How does a protein grip a helical surface where charged side chains lie among oily ones? Burying a nonpolar group is usually favorable, but taking water away from a charge has a cost that a new partner must repay. That is the problem facing a nanobody at this site on a bacterial DUF86 domain-containing protein.

The target sequence: MKSKGLIRRERIIEYLDNIERQLKDIRSIPISSKDFFLNRENSIQIKAIKYSLACAIQDITRISAHIASTLSLWKVRESEAEAILALAEEGIITKEFAEKIKGMPSFRNRIIHDYLPNEFDAEKLYESLQDLDDFKEFSRFVLDWISKMD

The starting nanobody: EVQLVESGGGVVQPGGSLRLSCAASGFTISSYIMYWYRQAAGIERELIASISRTGSPIYVDSVKGRFTISRDNSENTMYLQMNSLRAEDTGLYYCARPKVSSPYVAFVNDPSNDYWGQGTLVTVSS

Backbone model:
Amino acid sequence: MKSKGLIRRERIIEYLDNIERQLKDIRSIPISSKDFFLNRENSIQIKAIKYSLACAIQDITRISAHIASTLSLWKVRESEAEAILALAEEGIITKEFAEKIKGMPSFRNRIIHDYLPNEFDAEKLYESLQDLDDFKEFSRFVLDWISKMD
Amino acid sequence: EVQLVESGGGVVQPGGSLRLSCAASGFTISSYIMYWYRQAAGIERELIASISRTGSPIYVDSVKGRFTISRDNSENTMYLQMNSLRAEDTGLYYCARPKVSSPYVAFVNDPSNDYWGQGTLVTVSS
């Protein structure tokens, strides 16, 4: 096991707690179709959803970058997607799950720069809300790995 | 085992119609974004339509208004209804599924697909 003693466990747990808070905020807004995101009357709710998604994704990227860099699996010059993939190489998350979520950093960047999405962006944003359990799955992998470091 | 089997291709005259089927086995079709591609002789495969996990279609401009993608979850089958066919629609038509269906693809219309059918030939000629 590489330099696990430098892992900031308390900071990681704070980030995981924030992921859960952001998910609760998103789930409090009922959304039945992508048309919600195409309706200008929902602009405040759309901003809130985008912000909470972006924050939850940022927490995933911060955790991934910290673990990967501390274990010498990743360098800051590499993409945030490479930090996520490095967790799979170390066996912290599965390769299949890493492939699913590696696009989260780019997705975050896209959604925070677009106030009201076009039809394609609305579909992708709506689909992400069908996969909110991905954030819980990431948290499960990380907590399990932390529990085994001792 | 993941398998995709296209059928319904054939020879039609310009202005005619065909309905293609993509029968899926080894996975639940509604769990993945699914694609139709076509390939004319000597040209790279091109994406023509997609259907999301929620059933929402997207079309490229060249087929919009003429082609309709749909899905029957109870039959685990995707369809492509092709109307007002033109000579330039001639080609080998493939359905495809990505390795992982992810909404976090960077909003570029360039998904990585690991599973393809064998293709079904559509010929539009007089």

However plausible they look, the structures and binding effects here are computed, not measured. Residues are numbered sequentially along each chain, without an antibody numbering scheme. Each candidate makes a swap in the best design so far and is compared with it.

## Candidate 1: T54S

A quick check on T54S: gain, loss, or wash?

Prediction: A wash.

In the binder's CDR2 loop, T54 hydrogen-bonds to target E123. Serine keeps the hydroxyl but only grazes that glutamate, which suggests that neither the bond nor threonine's methyl contributes much. T54 stays.

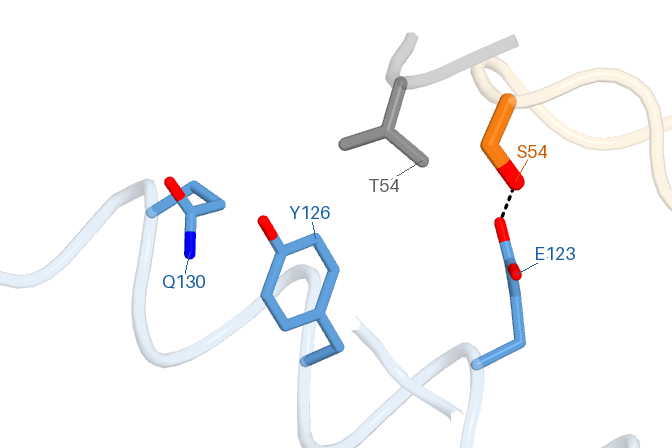
T54S, with the old side chain in gray, the new one in orange, and target E123, Y126 and Q130 in blue. Here and below, any dashes link polar atoms that lie close in one sampled model; the discussion ignores those that don't recur across predictions.

## Candidate 2: Y104F

Is the effect of Y104F on predicted affinity positive, negative, or null?

Prediction: Negative.

Binder Y104, in CDR3, nestles against target I101, G103, M104, F107 and D134, and hydrogen-bonds to D134. Phenylalanine keeps the ring but lacks the hydroxyl. The variant cannot be placed reliably on the target, so blaming the missing bond is an inference.

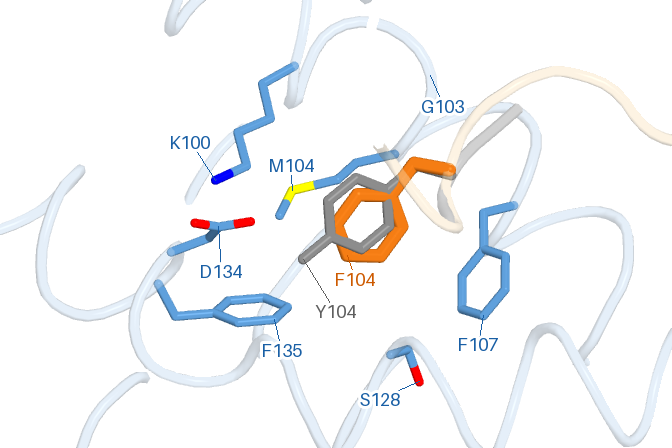
Y104F among target G103, M104, F107 and D134.

## Candidate 3: Y104L

Is Y104L an upgrade?

Prediction: No, a large downgrade.

Leucine is hydrophobic, but it has neither a hydroxyl for target D134 nor a flat ring to lay against target M104 and F107. Its contacts are uncertain, though a steeper fall than with phenylalanine suggests that the ring itself matters.

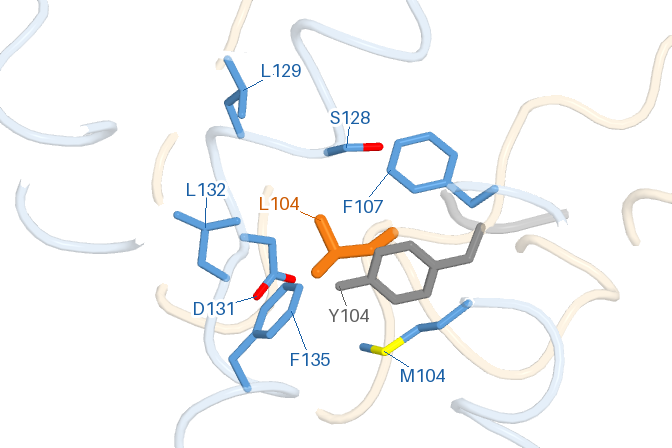
Y104L with target M104, F107, L132 and F135.

## Candidate 4: S52R

In what direction, if any, would S52R move modelled binding?

Prediction: Downward.

Binder S52, in CDR2, rests against target E123 and hydrogen-bonds to it. Arginine could in principle form a salt bridge there, but no dependable arrangement emerges. It may simply be too large for the space serine occupies.

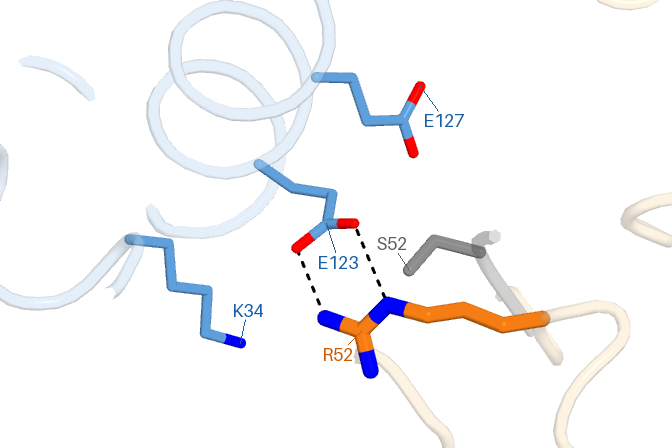
S52R with target K34, E123 and E127.

## Candidate 5: Y104I

Does Y104I come out as a gain, a loss, or a wash?

Prediction: A large loss.

Isoleucine branches close to the backbone and probably cannot cover the target surface that tyrosine spans, from I101 and M104 to D134. The new geometry is unresolved, but as with leucine, hydrophobicity alone seems insufficient.

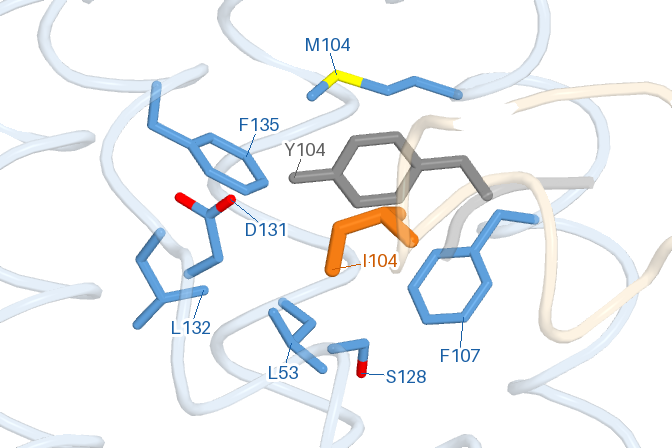
Y104I with target L53, M104, F107 and F135.

## Candidate 6: Y104T

Does Y104T have a positive, negative, or null effect on computed affinity?

Prediction: Strongly negative.

Threonine has a hydroxyl, but on a side chain probably too short to reach target D134 or replace the ring's packing. No trustworthy structure confirms this. Tyrosine stays, apparently because it combines a broad ring with a polar tip.

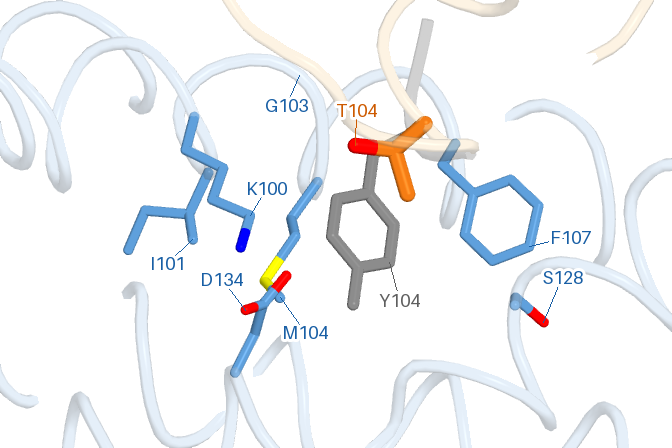
Y104T with target I101, M104, F107 and D134.

## Candidate 7: T54D

Would T54D be an upgrade?

Prediction: No, a downgrade.

Aspartate puts a negative charge where threonine hydrogen-bonds to target E123, itself negative. The variant's placement is uncertain. Since serine gives up the same bond at no clear cost, charge repulsion is the likelier explanation.

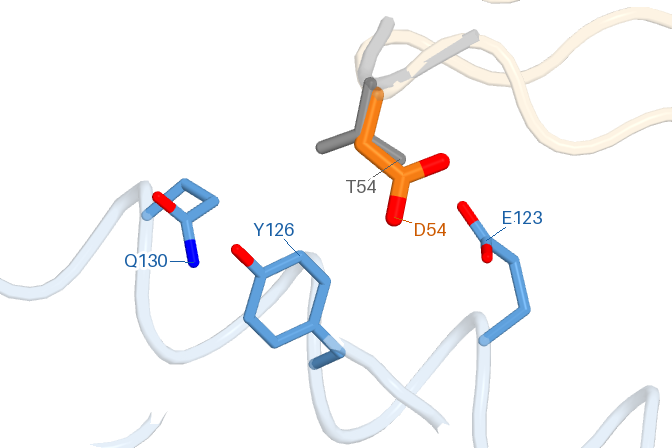
T54D laid onto the earlier design's pose, with target E123, Y126 and Q130.

## Candidate 8: S56K

Which way, if at all, does S56K shift predicted binding?

Prediction: Downward.

Binder S56, also in CDR2, touches and hydrogen-bonds to target E123. Lysine yields no reliable model of the complex, but its length or repulsion from target K34 could outweigh any attraction to the glutamate. The starting nanobody remains the best design so far.

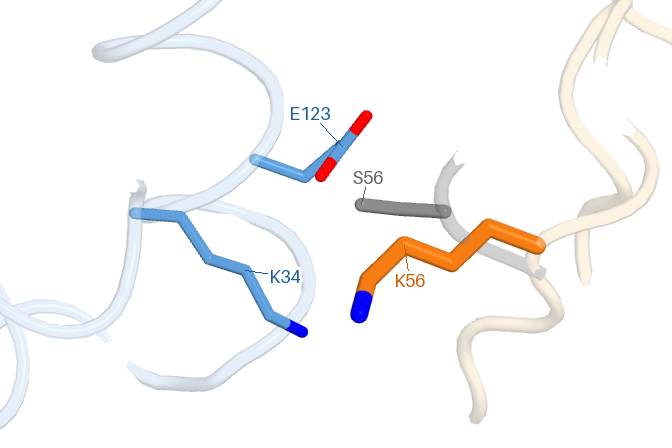
S56K with target K34 and E123.

## Candidate 9: I58S

What about I58S: gain, loss, or wash?

Prediction: A gain.

In CDR2, I58 leans on target F120, whereas serine meets both E119 and F120. Binder L47 and S50 now reach F120 too, and the backbone of binder P57 hydrogen-bonds to target K34. In exchange, binder S52 and T54 lose their hydrogen bonds to target E123, and binder V100 leaves target K100.

The smaller side chain plausibly lets this face of the nanobody settle closer. I58S is carried forward.

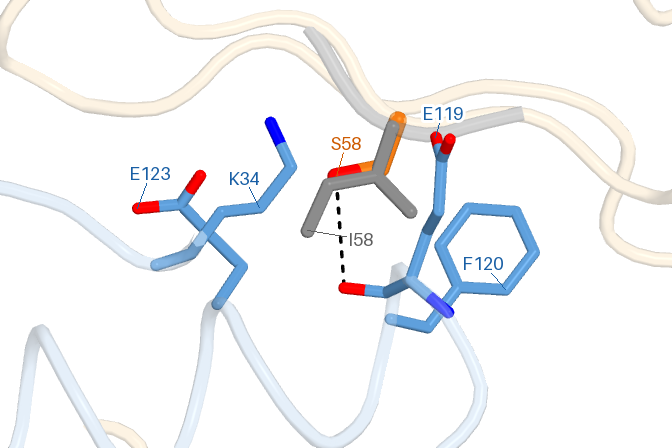
I58S, with the old binder laid onto the new pose beside target K34, E119, F120 and E123.

## Candidate 10: F107T

Is the effect of the binder swap F107T on modelled affinity positive, negative, or null?

Prediction: Positive.

In the best design so far, the binder's F107, in CDR3, lies against the target's F107, R110 and K124. Threonine only brushes K124, while binder V105 gains contact with target K124 and binder A106 with target S106. Removing the ring may let its neighbors fit better. F107T joins I58S.

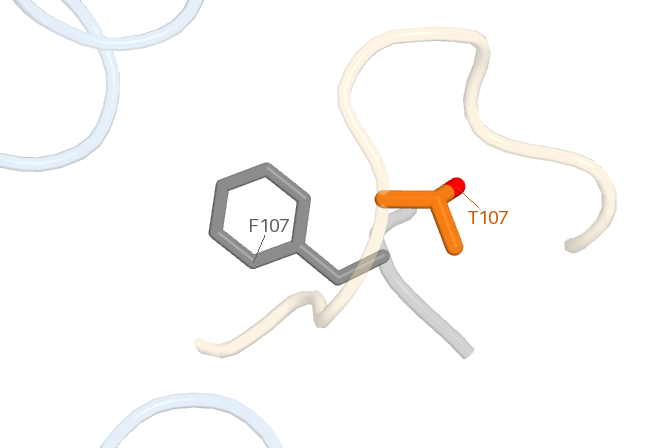
F107T, with the old binder laid onto the new pose and no target residue near enough to draw.

## Candidate 11: Y59L

Does Y59L count as an upgrade?

Prediction: No, a large downgrade.

Binder Y59, in CDR2, hydrogen-bonds to target E119 through its backbone, while leucine holds no lasting contact. Binder V100 regains target K100, but the salt bridge from binder R53 to target E127 disappears, as does the hydrogen bond from binder S56 to target K34.

A backbone bond does not explain a need for tyrosine. Perhaps the ring supports the shape of CDR2.

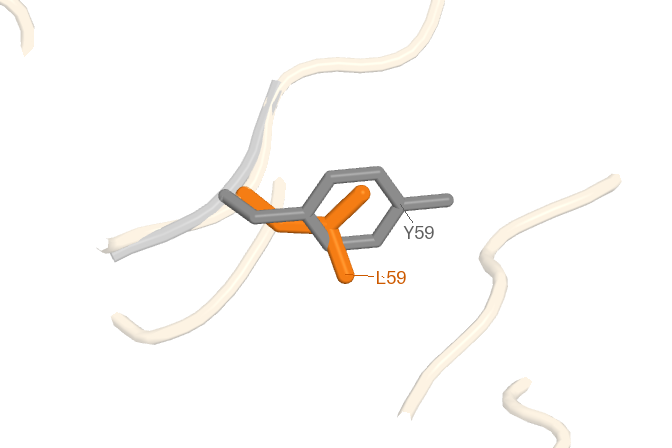
Y59L, with the old binder laid onto the new pose and no target residue within drawing distance.

## Candidate 12: S52G

In what direction, if any, does S52G move computed binding?

Prediction: Upward.

By now, binder S52 touches target E123 without a hydrogen bond. Glycine only skims E123 and E127, but binder I33 comes to rest on target K124 and E127, and binder R53 also presses against E127. Binder V105 and A106 give up their recently gained packing.

Together with S52R, this suggests that the position benefits from leaving room. S52G is kept alongside I58S+F107T.

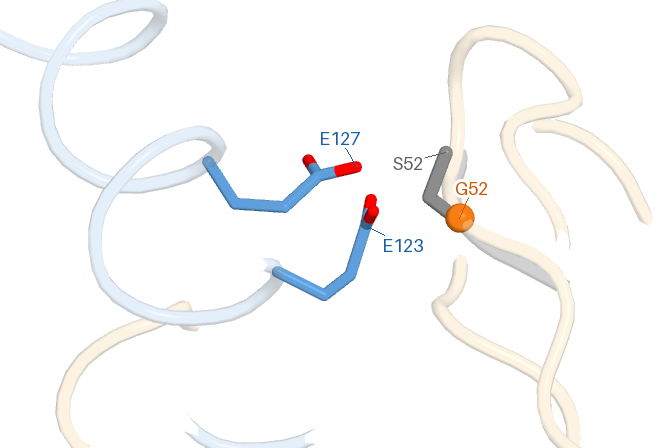
S52G beside target E123 and E127.

## Candidate 13: R53Y

A quick check on R53Y: gain, loss, or wash?

Prediction: A large loss.

Binder R53, in CDR2, forms salt bridges with target E127 and D131 and hydrogen-bonds to E127, despite the like charge of target K100 nearby. Tyrosine scarcely reaches E127. CDR3 gains some packing, but binder P103 leaves D131 and binder Y104 loses its backbone bond to target R110. Losing the charge pairing is probably the main cost.

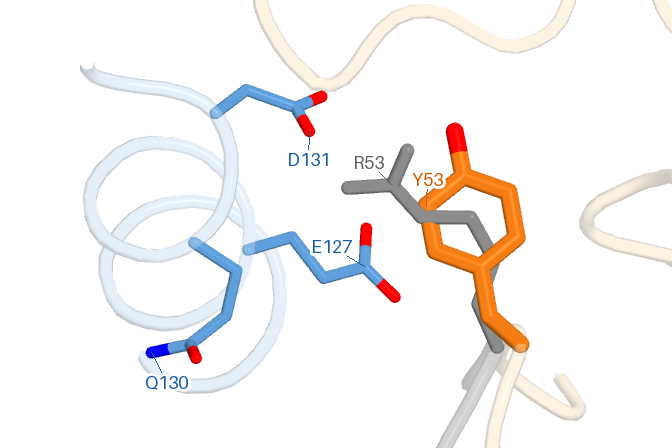
R53Y with target E127, Q130 and D131.

## Candidate 14: S58K

Is S58K positive, negative, or null for expected affinity?

Prediction: Strongly negative.

Binder S58 fits against target E119 and F120 and hydrogen-bonds to the E119 backbone. Lysine finds no stable partner, binder L47 parts from target F120, and binder I33 from target K124 and E127. New contacts from binder T54 and V100 do not compensate. The long side chain may pry this close-fitting region apart.

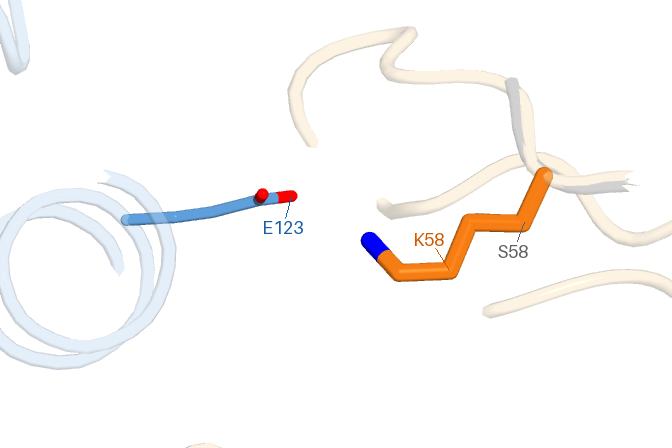
S58K, with the old binder laid onto the new pose beside target E123.

## Candidate 15: I33R

Is I33R an upgrade?

Prediction: No, a steep downgrade.

In CDR1, I33 lies against target K124 and E127. Arginine makes a salt bridge with target E123, but brings its positive charge close to K124. Although CDR3 picks up contacts, binder L47 and S50 lose target F120, and binder S58 loses its bond to target E119. Repulsion and a disturbed fit seem to cost more than the bridge earns.

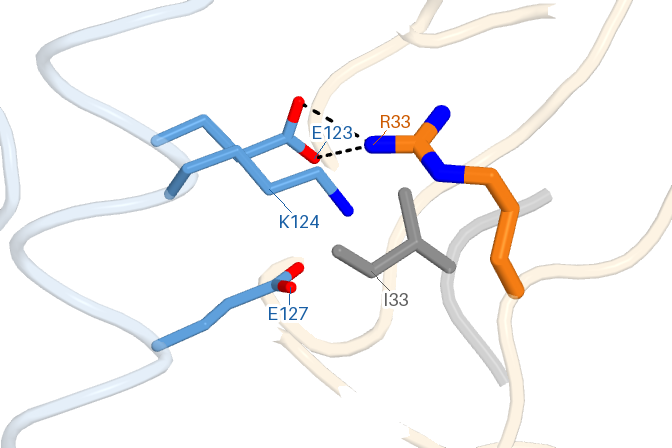
I33R with target E123, K124 and E127.

## Candidate 16: S58F

Which way, if any, would S58F move predicted binding?

Prediction: Sharply downward.

Phenylalanine still touches target E119 and F120 but cannot make serine's hydrogen bond. Binder L47 and S50 lose F120 and binder I33 loses target K124, despite gains in CDR3. With isoleucine, lysine and phenylalanine all trailing serine, this position appears to favor a small, polar residue.

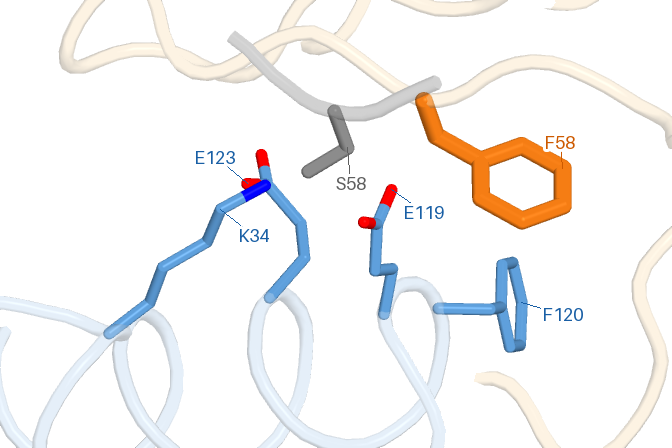
S58F with target K34, E119, F120 and E123.

## The resulting design

The best design overall is S52G+I58S+F107T. It is predicted to bind far better than the starting nanobody, and its interface is modelled with confidence.

Its sequence: EVQLVESGGGVVQPGGSLRLSCAASGFTISSYIMYWYRQAAGIERELIASIGRTGSPSYVDSVKGRFTISRDNSENTMYLQMNSLRAEDTGLYYCARPKVSSPYVATVNDPSNDYWGQGTLVTVSS

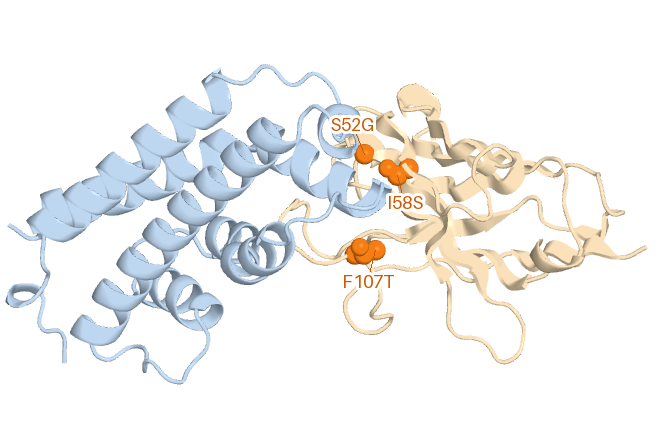
The whole final complex, with the target in pale blue, the binder in pale orange, and side chains that differ from the start as orange spheres.

## What does this target want from a binder?

The predictions favor tyrosine at binder position 104, with its ring against target I101, G103, M104 and F107 and its hydroxyl bonded to D134. They favor arginine at binder position 53 to pair with target E127 and D131, and nonpolar isoleucine over arginine at 33, against target K124 and E127. Binder Y59 is also worth keeping, though its role may be indirect.

Around these anchors, the predictions favor small binder residues: glycine at 52, serine at 56 to hydrogen-bond with target K34 and E123, serine at 58 to reach the backbone of target E119, and threonine over phenylalanine at 107. That close fit includes binder L47 and S50 resting on target F120. Binder position 54 accepts threonine or serine.

The swaps to avoid are those that strip the ring or hydroxyl from binder Y104, take the charge from R53, put an acid at 54, or add bulk at 52 or 58. Long, positive side chains at binder positions 33, 52, 56 and 58 are all predicted to weaken binding, even with target glutamates close by.